Replacements in a minibinder against a peptidase domain

The target is the Peptidase S24/S26A/S26B/S26C domain-containing protein from Paraburkholderia.

Target sequence: MITDSLRVVGDKIGNNNTEPGPEGTGPYPLISWVQAGAWERIVDNFAPGDAEQWIEAPVRVSKSSYWLRVCGESMYDPTGKRSFKDGDLVLVEPHAYAENGSLVVVRLDDESEATFKQLIIEGGRKFLKALNPNWPNRIFEVNGNATICGVIKAKTEVF

Starting binder sequence: QRSYTPAAFLRYLSPRDRRRYRRALRLAFRDPAHRRFFRRIGREENRFYARRAERRRRGGDDDDDELRDFAEQIRLELDGYEAAVAEAEAQ

The two are predicted to dock like this:
Amino acid sequence: MITDSLRVVGDKIGNNNTEPGPEGTGPYPLISWVQAGAWERIVDNFAPGDAEQWIEAPVRVSKSSYWLRVCGESMYDPTGKRSFKDGDLVLVEPHAYAENGSLVVVRLDDESEATFKQLIIEGGRKFLKALNPNWPNRIFEVNGNATICGVIKAKTEVF
Amino acid sequence: QRSYTPAAFLRYLSPRDRRRYRRALRLAFRDPAHRRFFRRIGREENRFYARRAERRRRGGDDDDDELRDFAEQIRLELDGYEAAVAEAEAQ
């Protein structure tokens, strides 16, 4: 099997002290990228008033799932089938295992925020890739310095 | 073209203020003052980036001054957070 279910470096895929509950369609909170980077610590205490927007999911995901608003053009690829414009909303499942090719929300250990990249696993090595073909430093290797916060499960455009 | 992250405004905080912010994140939801801080930050970030995305759809330009202004807003929220924590600890 080419797509291994290996965890990204450090095995930091979200265990925030609970098993995932039954999957559903929401609604789920639209949160910030900083909150996403700390989600495993805050999700169990997140109240309805802590987000102004709660959005139904088009697919079934865990109760710990959330929405993020795409910022910038690192994942904008006008030539590809998968592209994310500034302002698009993405649904993130924190309990999914990331595989080669997964679109992931990830936090580098020395950063205070999460970011959005494609996970590439090749020959036992792990890389994070921007989908934008013109992005400077588009792909870089990670060696125990990254935490996968969740896997992208859906996208919704905002007009 | 430089690498863009969702929290790009943090680069306009001093190293001291970034450390204050990271400390607050490590303490997330430990007490009521900390929870109020995250509510405010989350709302302010979402509003800022929604407005920026709308502006870009209309053909507007990115503006580093907006990021600097937002970073100053976040710094003020940190000041209020730390004051609230200090008040609670003095009780």

Every structure here, and every gain, loss or tie in binding, is computed rather than measured.

How does R30D/A53R rate as a modification to the starting binder?

Result: Beneficial, the prediction says. In binder helix 3, A53 only rests against target D86. Arginine forms a salt bridge with it and hydrogen-bonds to the target's V70 backbone, plausibly outweighing the nearby positive charge of target R69. Loop position 30 has no lasting contact either way, though its contribution cannot be separated. Both replacements are carried forward.

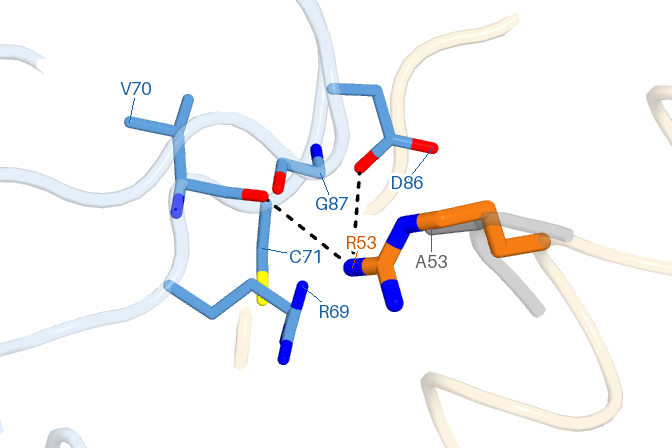
A53R beside target R69, V70 and D86, with the old side chain gray, the new one orange and target residues blue. Each close-up shows one of several predicted models, with close polar atoms joined by dashes; only those that persist from model to model count as bonds in the text.

Would the binder bind better or worse after P6R/E45F?

Result: Worse, by prediction, than the best design so far. Arginine at loop position 6 adds a hydrogen bond to the target's A114 backbone. In helix 3, phenylalanine cannot keep E45's hydrogen bond to target S32, a possible source of the loss.

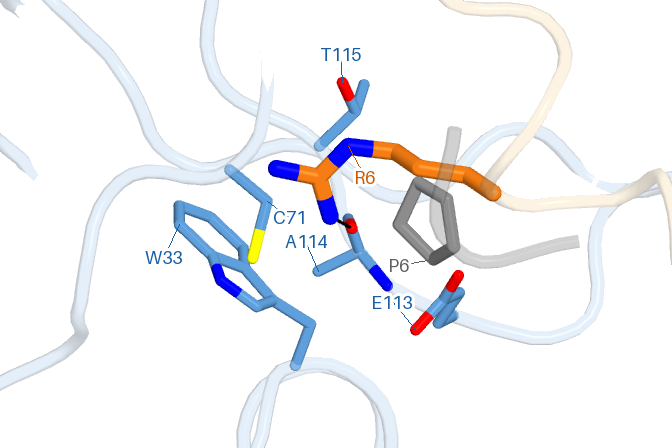
P6R with target W33, E113, A114 and T115.

Is E45I positive, negative or null for affinity?

Result: Strongly negative in the model, which finds no reliable bound arrangement. Isoleucine removes a like-charge pairing with target E113, but also the hydrogen bond to target S32. This single replacement suggests that the glutamate's polar contact matters more than the repulsion.

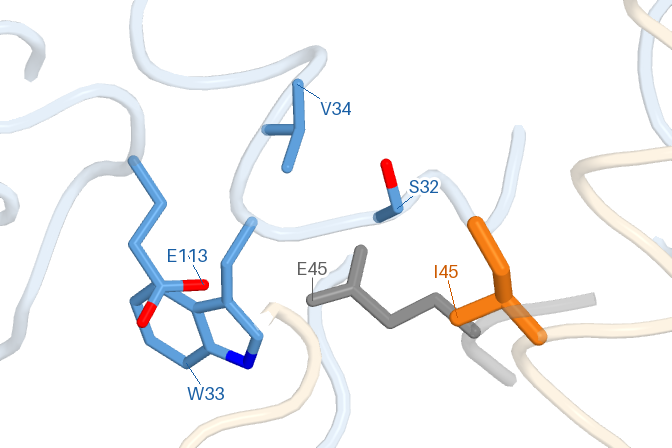
E45I with target S32, W33, V34 and E113.

After S3R/P6R, how well does the binder bind?

Result: Probably far less well, with no convincing complex predicted. These binder loop residues previously lie against target W135 and E113, respectively. Two long, charged side chains may fit poorly here, and losing proline may loosen the loop.

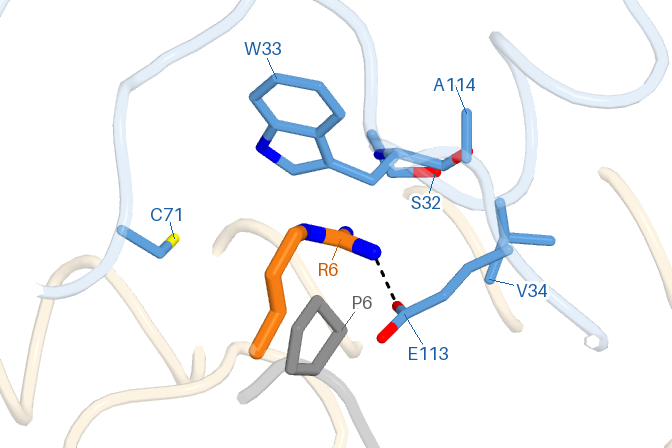
P6R with target W33, C71, E113 and A114.

True or false: A7L would cost the binder some of its binding.

Result: True, binding is predicted to fall. In the binder's opening loop, alanine only grazes target E113, while leucine presses against it. Binder R35 also gains a salt bridge with target D50, so the contacts do not explain the decline.

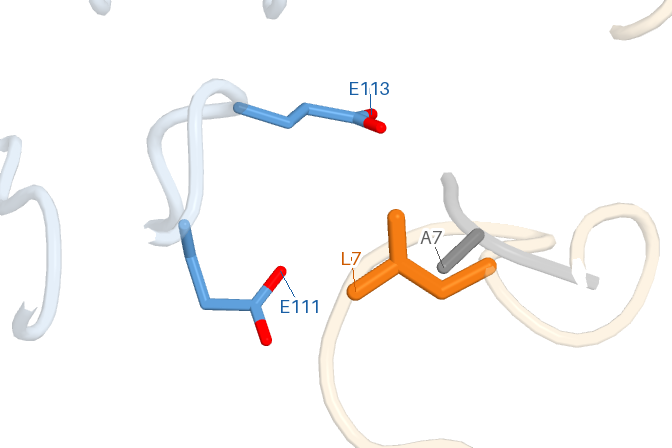
A7L with target E111 and E113.

How does Y4L/E45S rate as a modification?

Result: Harmful to binding, most likely. Tyrosine and leucine at binder loop position 4 both merely brush the target around C71 and G72. Serine at 45 loses the hydrogen bond to target S32, perhaps because it is too short, although either replacement could be responsible.

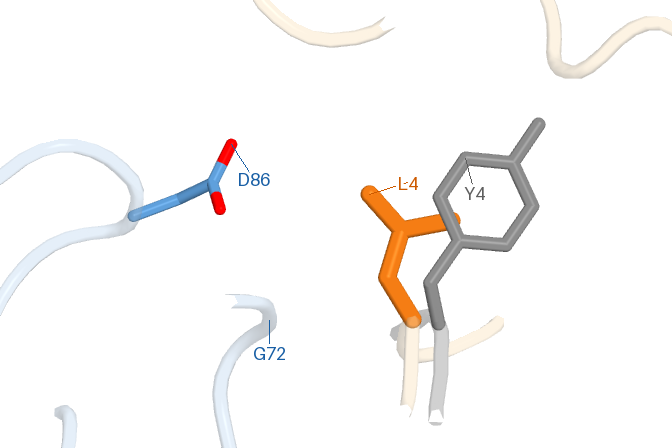
Y4L with target G72 and D86.

Would binding be better or worse after L27D/G42H?

Result: Much worse, the model suggests, and it cannot place the binder with confidence. Beforehand, binder loop residue L27 skims target R41, and G42 in helix 3 sits close to target S32 and Q35. Histidine may crowd the space that glycine leaves, or aspartate may unsettle the loop.

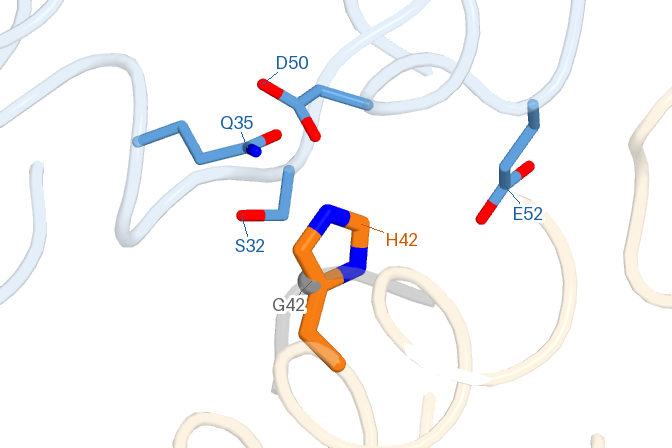
G42H with target S32, Q35, D50 and E52.

Is R43D positive, negative or null for affinity?

Result: Negative, as computed. R43 in binder helix 3 lies against target E52. Aspartate puts one negative charge beside another, so repulsion is the likely explanation.

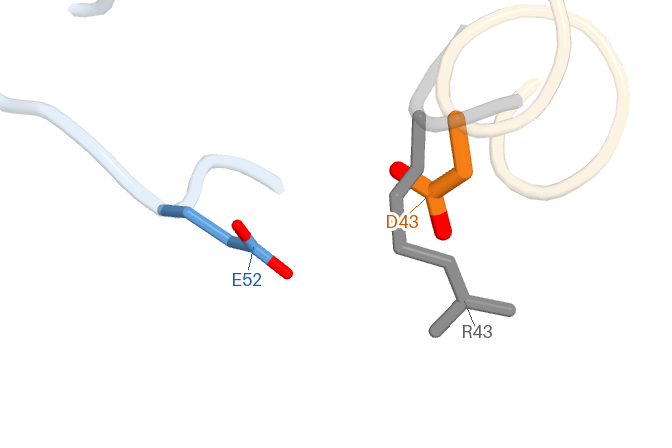
R43D with target E52.

After F29P/F38L, how well does the binder bind?

Result: Its predicted binding is about the same, and neither replacement is kept. Proline at loop position 29 gives up contact with target R41 and I42. In helix 3, leucine trades F38's contacts with target V34, Q35 and A38 for one with I42. Binder D30 gains a hydrogen bond to target N45 while R47 loses its salt bridge to target E52, so the effects may cancel.

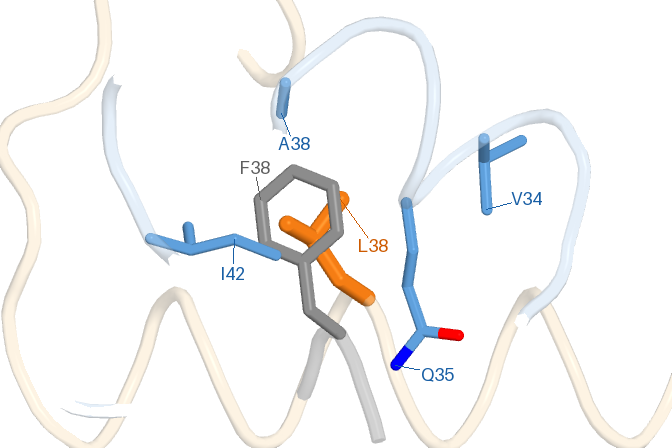
F38L with target V34, Q35, A38 and I42.

True or false: R35A would cost the binder some of its binding.

Result: True, according to the prediction. R35 in binder helix 3 has only a glancing contact with target N45, and alanine has no persistent one. That explains little, though arginine's ability to reach target D50 in some other mutants may matter.

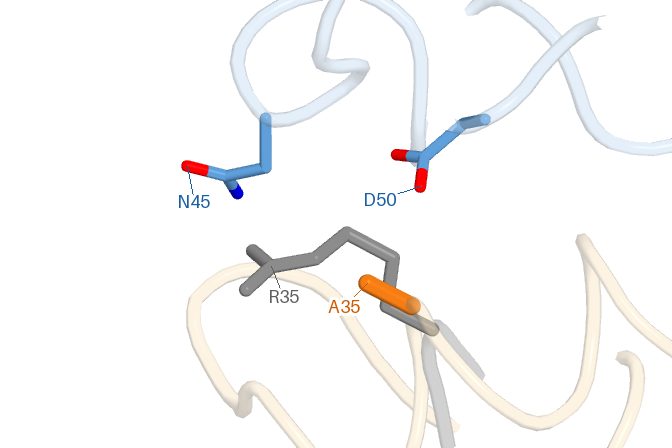
R35A with target N45 and D50.

How does P6M/L25K rate as a modification?

Result: Very harmful in the model, leaving no dependable binding geometry. L25 in binder helix 2 normally nestles against target V34 and S112, where a charged lysine is probably unwelcome. Methionine also removes the loop proline beside target E113, so the cause is unresolved.

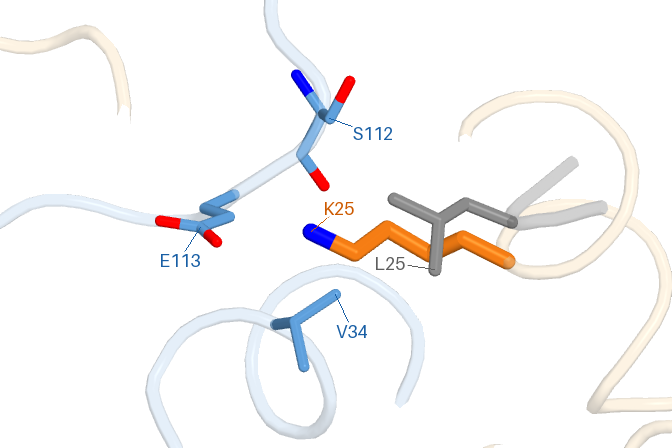
L25K laid onto the earlier design's pose, with target V34, S112 and E113.

Would the binder bind better or worse after F29A?

Result: Better, by prediction, and this mutant becomes the best design so far. The binder loop loses phenylalanine's contacts with target R41 and I42, but binder E45 gains a hydrogen bond to the target's W33 backbone. Trimming the ring may let the binder settle differently, although the earlier proline, paired with F38L, brings no net gain.

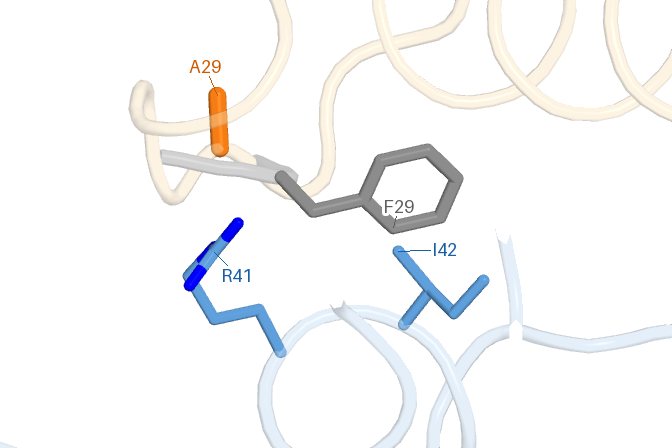
F29A with target R41 and I42.

Is Q1D/F38V positive, negative or null for affinity?

Result: Negative, the model indicates. The binder's first residue loses only a faint contact with target E73. Valine at 38 touches target V34 and Q35, but lacks phenylalanine's reach to A38 and I42 and the backbone hydrogen bond to Q35. Binder E45 also lets go of target S32, suggesting a shift in helix 3.

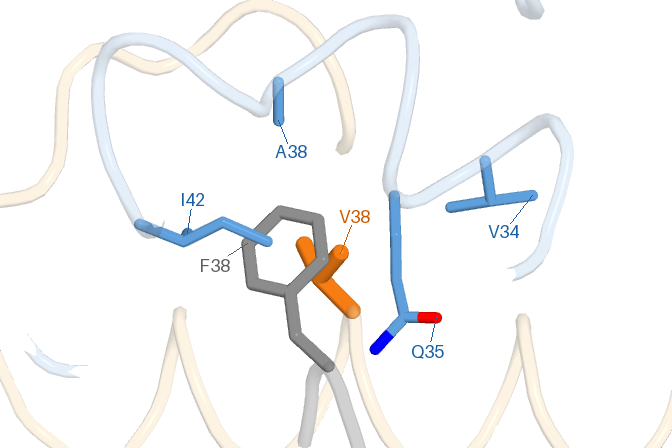
F38V with target V34, Q35, A38 and I42.

After Y21S, how well does the binder bind?

Result: Less well, as modelled. Tyrosine in binder helix 2 leans on target S112, which serine scarcely reaches. Binder L25 also loses S112, and E45 loses its bond to the target's W33 backbone, so the ring may support neighboring contacts.

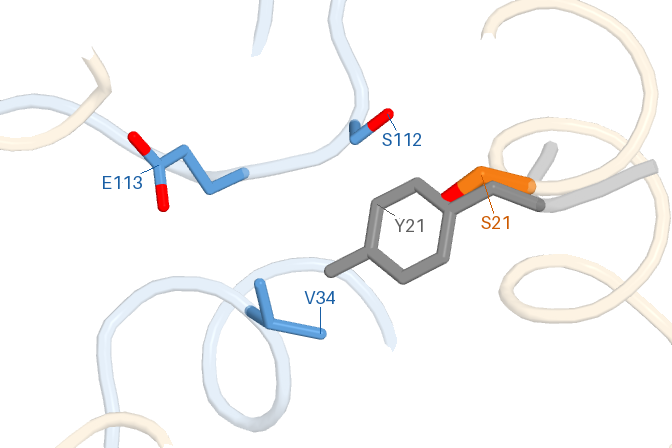
Y21S with target V34, S112 and E113.

True or false: Y4V/E45D would cost the binder some of its binding.

Result: True, the predicted loss is large, with no trustworthy complex. Binder Y4 only brushes target G72, whereas E45 hydrogen-bonds to target S32 and the backbone of W33 and V34. Aspartate keeps the charge but is one carbon shorter and may not reach them. Valine could also contribute.

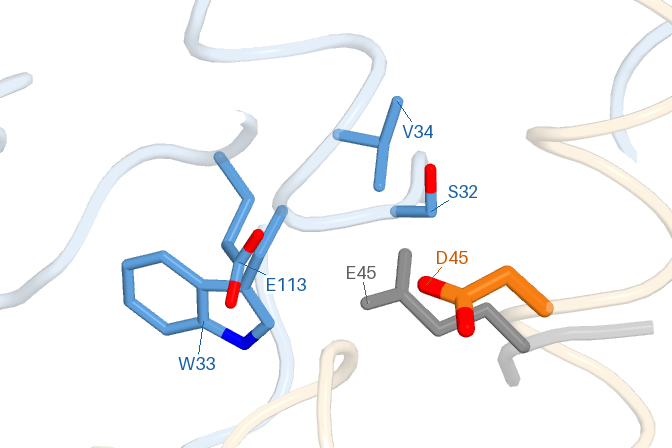
E45D with target S32, W33, V34 and E113.

How does A7L/E66D rate as a modification?

Result: Beneficial, as predicted, and both replacements are kept. Where alanine grazes target E113, leucine now fits against W33, V34, E113 and A114, and binder Y4 gains a hydrogen bond to target D86. Position 66, in helix 4, has no lasting target contact either way. Since A7L alone scores worse earlier, its better fit here may depend on F29A, E66D or both.

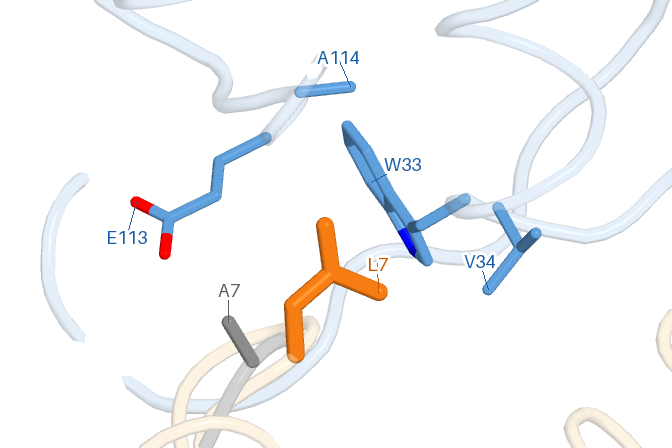
A7L with target W33, V34, E113 and A114.

Would binding be better or worse after T5S/H34L?

Result: Far worse, in the prediction. Serine lacks threonine's methyl group, and binder loop position 5 loses its contact with target W135. In helix 3, leucine loses H34's slight touch on target I42. The binder's L25 backbone also stops hydrogen-bonding to target R41. These losses suggest a shifted fit, attributable to neither replacement alone.

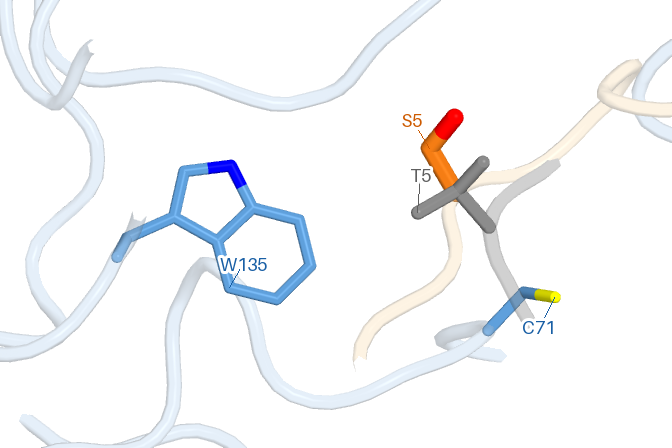
T5S with target C71 and W135.

The best design overall carries A7L/F29A/R30D/A53R/E66D. It is predicted to bind far better than the start, with a confidently modelled interface.

Final binder sequence: QRSYTPLAFLRYLSPRDRRRYRRALRLAADDPAHRRFFRRIGREENRFYARRRERRRRGGDDDDDDLRDFAEQIRLELDGYEAAVAEAEAQ

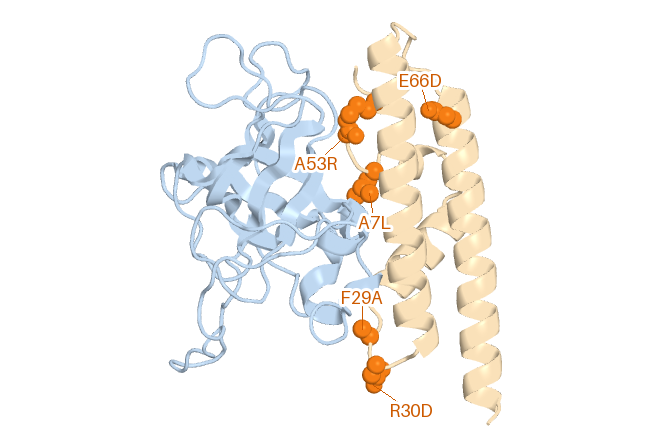
The final complex, with the target pale blue, the binder pale orange and side chains that differ from the start as orange spheres.

Against this target, the predictions favor glutamate at binder position 45, hydrogen-bonding to target S32 and the W33 and V34 backbone. Every mutant that replaces it fares worse. Around target W33, V34 and I42, they favor nonpolar or aromatic side chains: the binder's P6, Y21, L25 and F38, with L7 helpful only in the later combination. Alanine is preferred to phenylalanine at 29, and the best design keeps T5 against target W135.

The target's acidic residues are matched by binder arginines: R39 with D50, R43 and R47 near E52, R53 with D86, and R56 with E73. The predictions argue against an acid at 43 and against trimming Y21 or R35. Less certainly, because the evidence comes from paired replacements, they discourage losing P6, charging position 25 or adding bulk at 42.